The starting design was a 93-residue minibinder of helices and strands, modelled against large ribosomal subunit protein uL13.

Target: MAFNNQIEKKWYLIDAKDLVLGRMSTEIAKIITGKNKSSYTPHEDHGDYVIVINANKIYLSGNKLEQKKYYNHSGYPGGLRERKASEMKAKYPEEMVYRAVWGMVPHNKLGRKQIKKLFIYRDDKHPHQAQNPEKLEINLKKNN

Starting design: MEEYIRLLEENGLTVLFTEDATEEDIERLVEAYEIVKALKDEPPETMAEVLRDEDFHAFESSDGGLIVFPDGDDLPAMIAFSAEVIERIRQEQ

Here is the predicted structure of the unmutated complex.
Amino acid sequence: MAFNNQIEKKWYLIDAKDLVLGRMSTEIAKIITGKNKSSYTPHEDHGDYVIVINANKIYLSGNKLEQKKYYNHSGYPGGLRERKASEMKAKYPEEMVYRAVWGMVPHNKLGRKQIKKLFIYRDDKHPHQAQNPEKLEINLKKNN
Amino acid sequence: MEEYIRLLEENGLTVLFTEDATEEDIERLVEAYEIVKALKDEPPETMAEVLRDEDFHAFESSDGGLIVFPDGDDLPAMIAFSAEVIERIRQEQ
């Protein structure tokens, strides 16, 4: 059996512009867990690396399952203030992608290793050029 | 849990939470803040690595900040460190 550190890991680049969050996240989860490989085993980490760019331009199809309502204190005496979905997308798009992918990765020690292979950037810049990432064309854009 | 949120916000940190967040989730965010302070001389990427070893979800944001969640199924609480806040922490004596 080959050692994990001897298995060549690939780097993929996904441009999130106009992609549907849920569909993109499913594909990312398959890549980082290695479920897209014929050599997949559930107890070994054969997953590859994924770089997401343009996370701030992801398409939000609806609000039911792709958005969480976040709150912060409004200062006294008002109590809680709900953050708008547009504000969350504008300020924390990396959080939205990360959370969506985490929901599709097993929540165990292996899954916590696998999620570390995900790198998310809000604009079109990333620091991983030395890894020579392969651009992955995903046909997951909105169907209209 | 209001006391802990106030502590974090008084130090310039953004704390966001859902209705599912517990007091334990918020207490973990205080712990994350203490870890970041202990690593004040490190870059945010290293802070995130150490936090992940301490059972947080953590990553550097594109603008040089840091986003941290306590580990869990739904990630109902988060703390965000802006790049400005991280720089201020580095300069504390």

The binder's first strand paired with the target backbone at Y71, while its other strands lay against target Y92, E94, E95, Y98 and W102. A binder loop, D71 to L75, reached target R99, W102, H107 and R112, and the first helix rested on target H73. All structures and binding effects described here were predicted by computation, not measured.

## Round 1: F17V

Binder F17, in the first strand, made a backbone hydrogen bond with target Y71 and lay against Y71 and L80. Swapping it for valine reduced predicted binding, so the start remained the current lead. The variant could not be placed reliably on the target. Valine can make the same backbone bond, so its shorter reach was the likely problem.

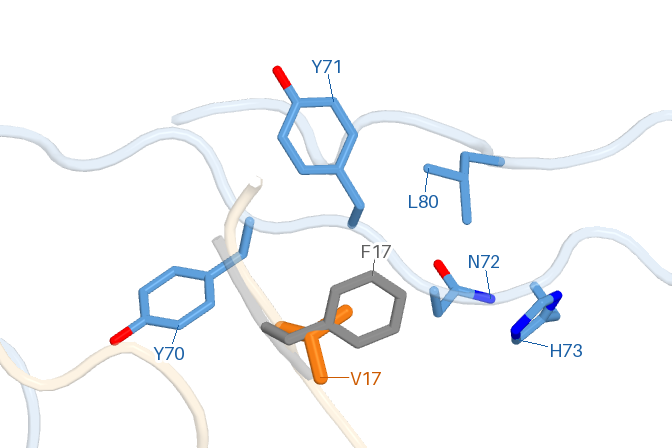
F17V overlaid on the earlier pose, with the old side chain gray, the new one orange, and target residues including Y71 and L80 blue. Throughout, dashed lines are the polar contacts of just the one model drawn; the text counts only contacts that most of the models share.

## Round 2: P44S

Binder P44 sat in the third helix, with no lasting target contact. Under P44S, predicted affinity held steady, and the swap was not kept. Serine made no lasting contact either, as expected away from the interface.

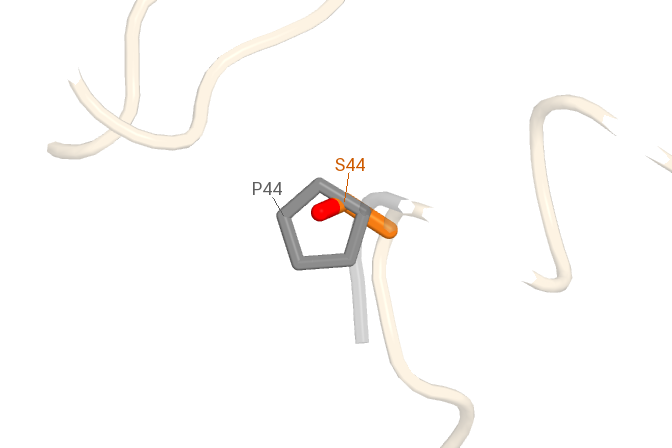
P44S, with no target residue near enough to draw.

## Round 3: L75Y

Binder loop residue L75 nestled against target Y98, R99 and W102, its backbone hydrogen-bonded to R99. The computed outcome for tyrosine here, compared with the current lead, was a loss. No dependable bound arrangement emerged, perhaps because the rigid ring did not fit the space leucine had filled.

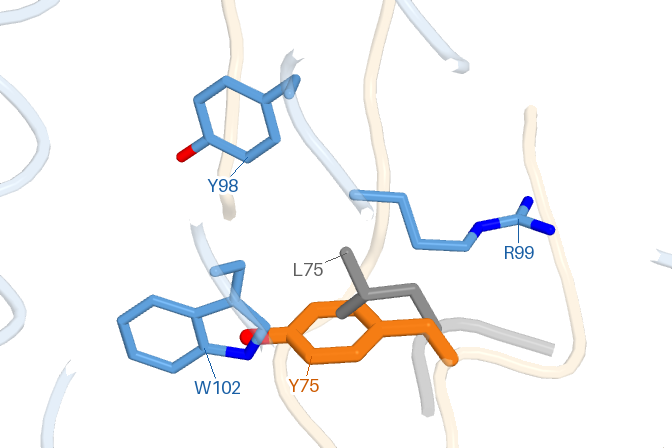
L75Y overlaid on the earlier pose, beside target Y98, R99 and W102.

## Round 4: D71Y

In the same loop, binder D71 formed a salt bridge with target R112. Set against the current lead, the tyrosine variant was predicted to bind worse. Its placement was uncertain, but a neutral ring cannot replace a carboxylate's charge attraction to arginine, which probably explained the cost.

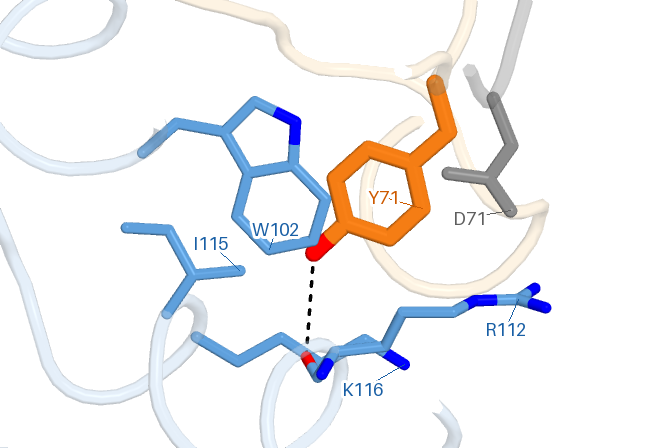
D71Y near target W102, R112, I115 and K116.

## Round 5: T14D

Binder T14, in the first strand, only grazed target R83 and Y92. In the predictions, the aspartate mutant looked like an improvement, and it became the current lead. D14 formed salt bridges with target R83 and K91, and both hydrogen-bonded to and rested against Y92. A negative charge apparently suited this basic patch, which neutral threonine had left largely unused.

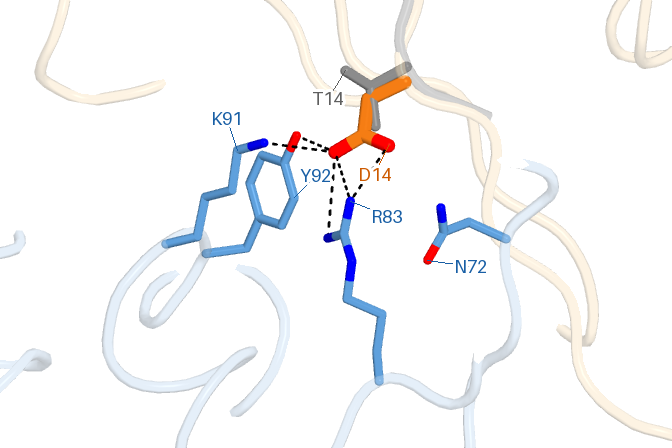
T14D among target R83, K91 and Y92.

## Round 6: S61L

Binder S61, in the second strand, brushed target E94 and R122. Leucine here did essentially nothing to predicted binding and was not adopted. L61 leaned on target E94, but neighbouring binder S62 lost its hydrogen bonds to that glutamate, so the changes may have cancelled.

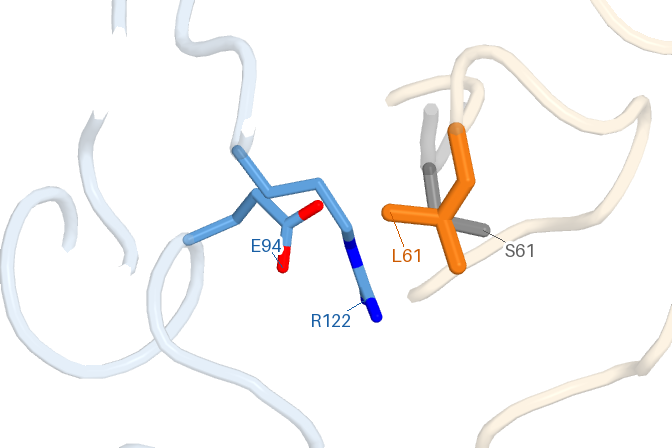
S61L beside target E94 and R122.

## Round 7: D71Y and L75Q

Binder D71 paired with target R112, while binder L75 lay against target Y98 and W102 and made backbone hydrogen bonds to Y70 and R99. With tyrosine and glutamine in their places, predicted affinity went down sharply. The model found no convincing docked position. Losing a charge pair and a nonpolar contact together probably undermined the loop's hold, though glutamine's share could not be isolated.

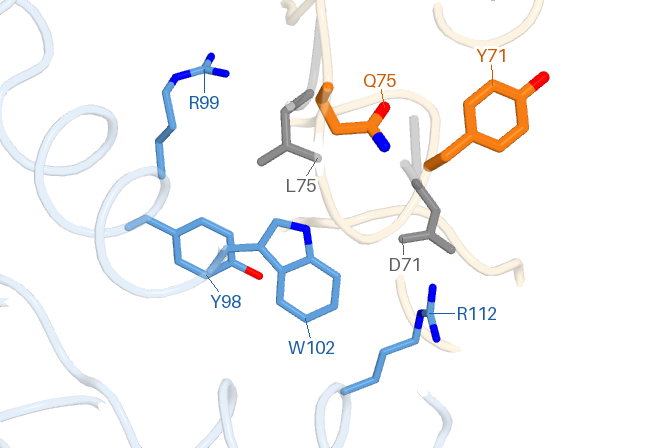
D71Y and L75Q overlaid on the earlier pose, with target Y98, R99, W102 and R112.

## Round 8: L75Y

Tyrosine again replaced binder L75 beside target Y98 and W102, this time in the design carrying D14. Relative to the current lead, the computed outcome was a large loss. Once more the binder had no reliable placement, suggesting that the salt bridges at D14 could not make up for a poor fit in this loop.

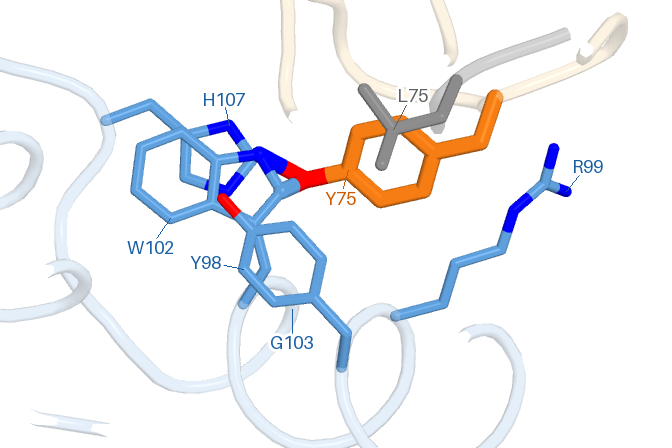
L75Y near target Y98, R99, W102 and H107.

## Round 9: D63Y

Binder D63, in a loop, made only glancing contact with target R122. The tyrosine variant came out worse than the current lead in predicted binding. Yet Y63 lay against target R122 and hydrogen-bonded to D123, and binder F69 gained contact with target R99. These contacts did not explain the loss, although removing a negative charge near arginine may have contributed.

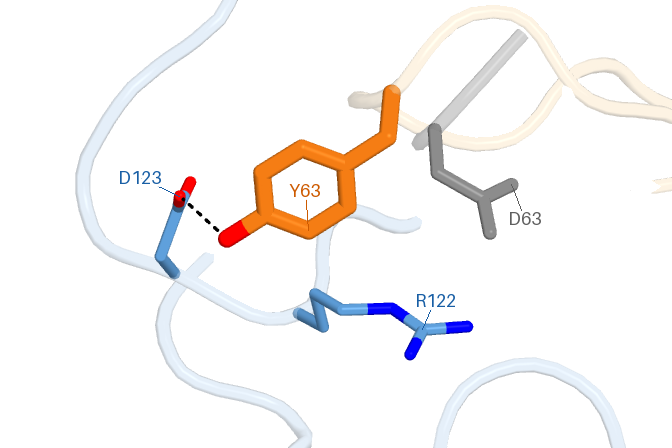
D63Y beside target R122 and D123.

## Round 10: S62A

Binder loop residue S62 hydrogen-bonded to target E94 through both backbone and side chain, and it touched target R122 and bonded to its backbone. The alanine mutant looked like a step backward in the predictions. A62 merely skimmed target E94 and Y121. Without the hydroxyl, this small polar network presumably gave way altogether.

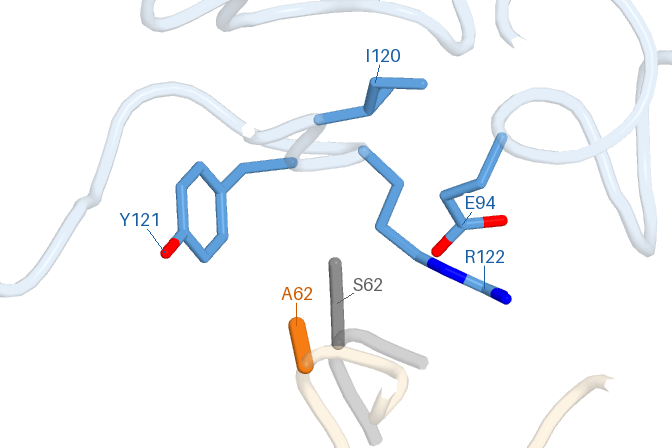
S62A near target E94, Y121 and R122.

## Round 11: F59I

Binder F59, in the second strand, rested on target E94 and Y98. Swapping it for isoleucine improved predicted binding, and I59 joined D14 in the current lead. It touched the same target residues, while binder L75 lost contact with target Y98, so the contacts offered no clear explanation. A compact, β-branched side chain may simply have suited this strand better.

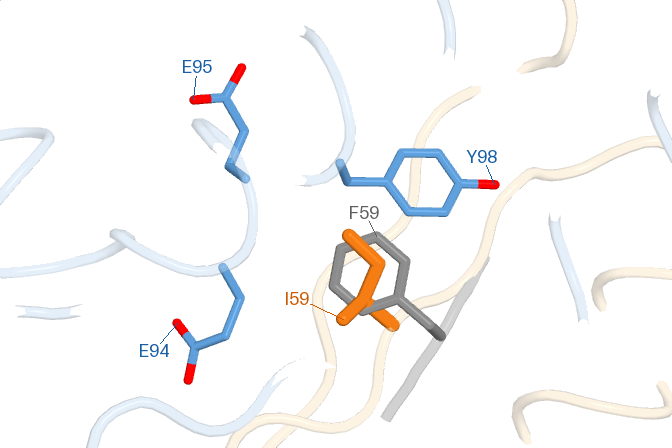
F59I against target E94, E95 and Y98.

## Round 12: H57W

On the same strand, binder H57 hydrogen-bonded to target Y98 and sat against Y98 and W102. Under H57W, predicted affinity fell steeply. No trustworthy complex was obtained. Tryptophan was probably too bulky beside these aromatic rings and unable to reproduce histidine's hydrogen-bond geometry.

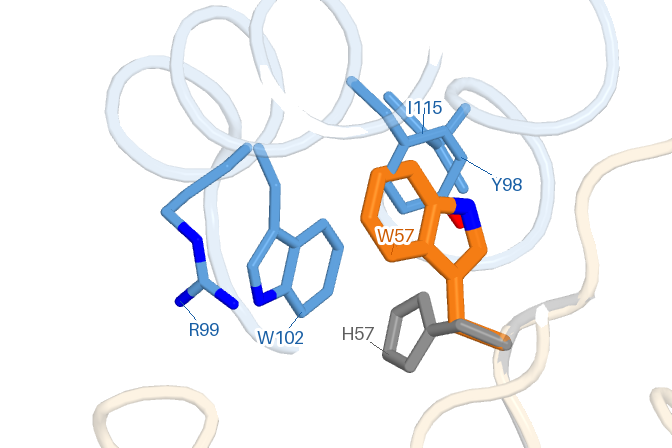
H57W overlaid on the earlier pose, near target Y98 and W102.

## Round 13: D14M

Binder D14 bridged to target R83 and K91 and hydrogen-bonded to Y92. The computed outcome for methionine, against the current lead, was a large loss. M14 kept only packing against target Y92, and binder S62 lost its backbone bond to target E94 and its contacts with R122. Together with round 5, this suggested that position 14 needed charge and hydrogen bonding more than bulk.

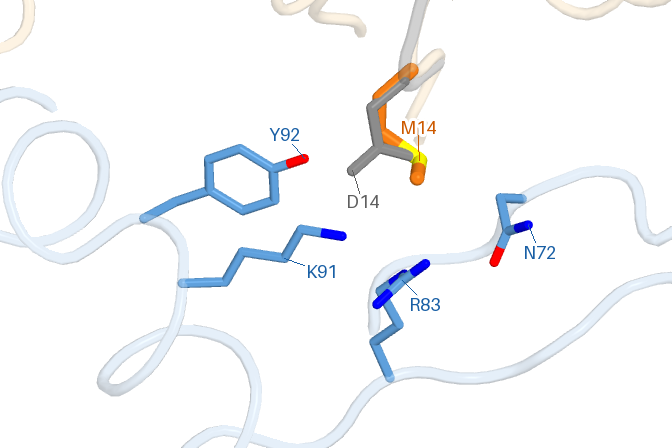
D14M among target R83, K91 and Y92.

## Round 14: M78D

Binder M78, in the fourth strand, lay on target Y92. Compared with the current lead, the aspartate variant was predicted to bind far worse. D78 gained a salt bridge to target R99 but sat close to the like charge of E95. Among other shifts, binder D14 stopped packing against target Y92, and binder D74 lost its backbone bond to target R99. Repulsion and lost nonpolar contact likely outweighed the new bridge.

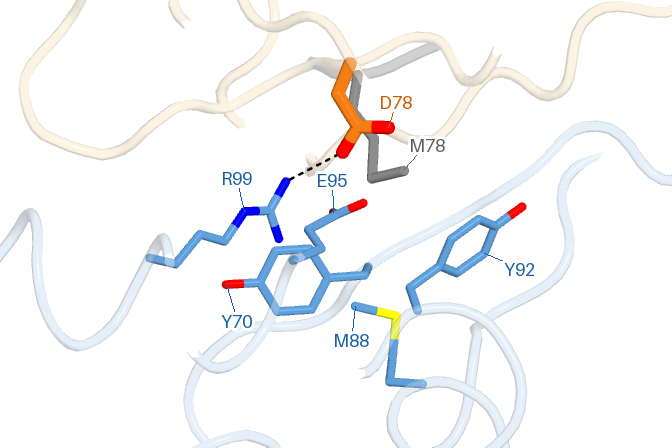
M78D near target Y92, E95 and R99.

## Round 15: S61L and F81L

Binder S61 lightly touched target E94 and R122, while binder F81, in the fourth strand, had no lasting target contact. The double leucine mutant looked like an improvement in predicted binding, and both swaps entered the current lead.

L61 settled against target E94, and L81 stayed off the interface. Binder E19 gained a hydrogen bond and packing with target Y71, and binder F69 met target Y98, although binder S62 lost its backbone bond to target E94 and its contacts with R122. S61L alone had been neutral, but that was before F59I, so the gain could not be assigned to either swap.

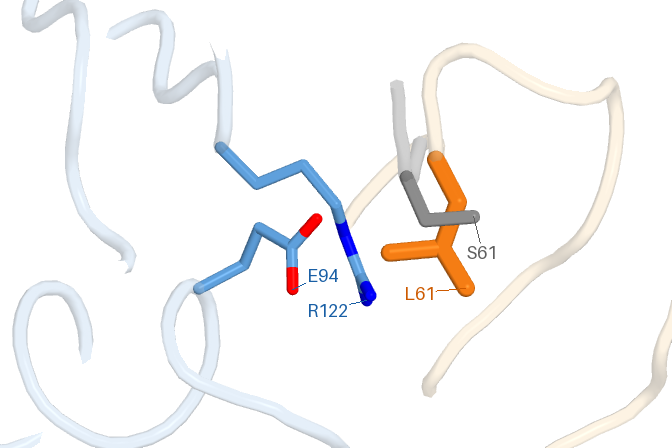
S61L with target E94 and R122.

## Round 16: F17N and D73S

Binder F17 paired with target Y71 and reached L80, while binder loop residue D73 touched and hydrogen-bonded to target H107. Replacing them with asparagine and serine greatly reduced predicted binding. The bound arrangement was unresolved. Lost packing at position 17 would be consistent with round 1, but either swap could have been responsible.

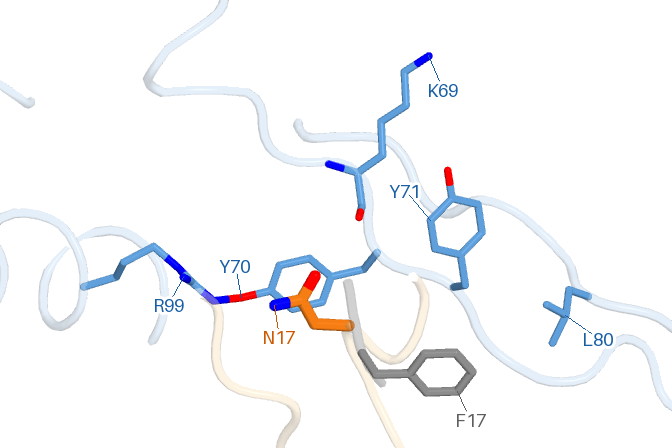
F17N overlaid on the earlier pose, near target Y70, Y71 and L80.

## Round 17: F17I and T18D

Binder F17 lay against target Y71 and L80, and binder T18, in the following loop, against target Y70. With isoleucine and aspartate there, predicted affinity held steady, and the current lead stayed. I17 hardly reached target Y71, and binder D14 lost its bridge to target R83, but binder D18 formed one with target R99. That pairing, with added packing around R99, may have offset the missing ring.

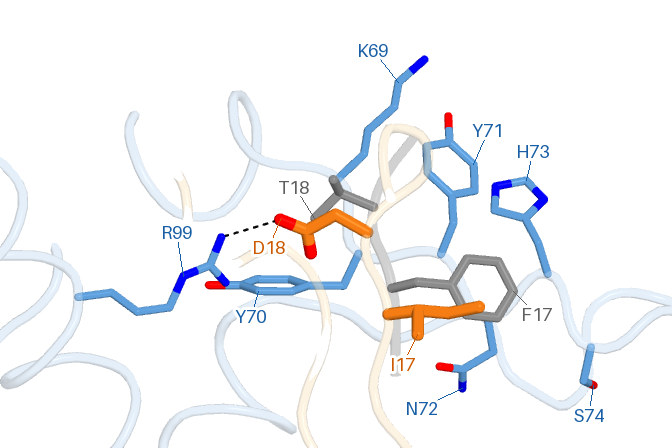
F17I and T18D beside target Y70, Y71 and R99.

## Round 18: E9S and T18M

Binder E9, in the first helix, grazed target H73, and binder T18 rested on target Y70. The computed outcome for serine and methionine at these positions was a wash, and neither was kept. S9 hydrogen-bonded to the backbone of target H73, and M18 spread across target K68, Y70 and R99. Why the added contacts brought no gain was unclear.

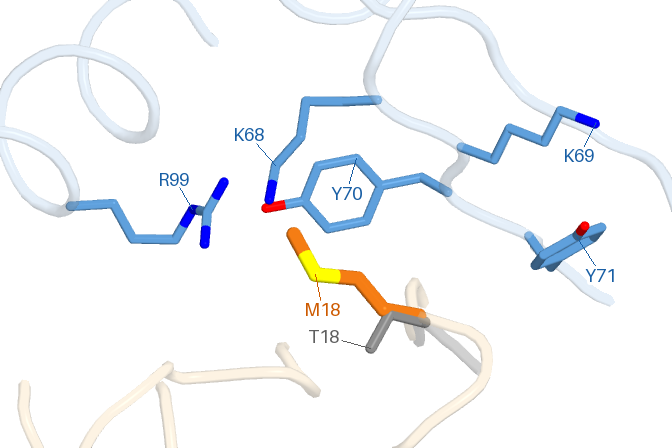
T18M near target K68, Y70 and R99.

## The resulting design

The best design came from round 15 and carried T14D, F59I, S61L and F81L. It was predicted to bind far better than the start, with a confidently modelled interface.

Final design: MEEYIRLLEENGLDVLFTEDATEEDIERLVEAYEIVKALKDEPPETMAEVLRDEDFHAIELSDGGLIVFPDGDDLPAMIALSAEVIERIRQEQ

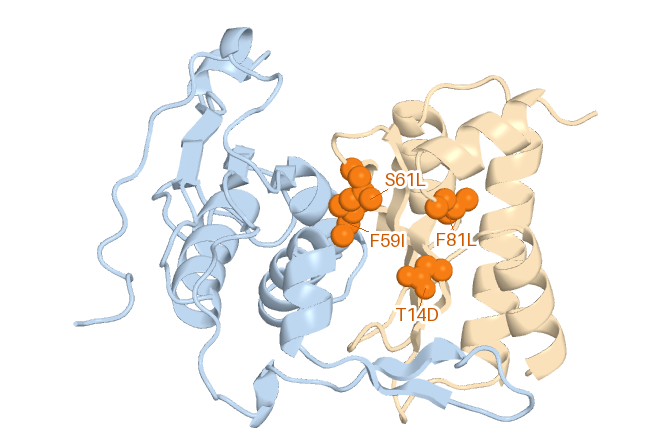
The final complex, with the target pale blue, the binder pale orange, and side chains that differ from the start as orange spheres.

The predictions favored acidic binder residues facing the target's basic ones: D14 at target R83 and K91, and D71 at target R112. They also favored fitted nonpolar side chains on the target's aromatic surface, with binder F17 on Y71, I59 on Y98, L75 on Y98 and W102, and M78 on Y92. Binder H57, S62 and D63 were preferred to the replacements tried, and leucines at binder positions 61 and 81 were favored as a pair.

The changes to avoid, by these predictions, were larger rings at binder positions 57 and 75, loss of the acids at 14 and 71, an acid at 78 beside target E95, and a smaller side chain at 17 without a compensating contact.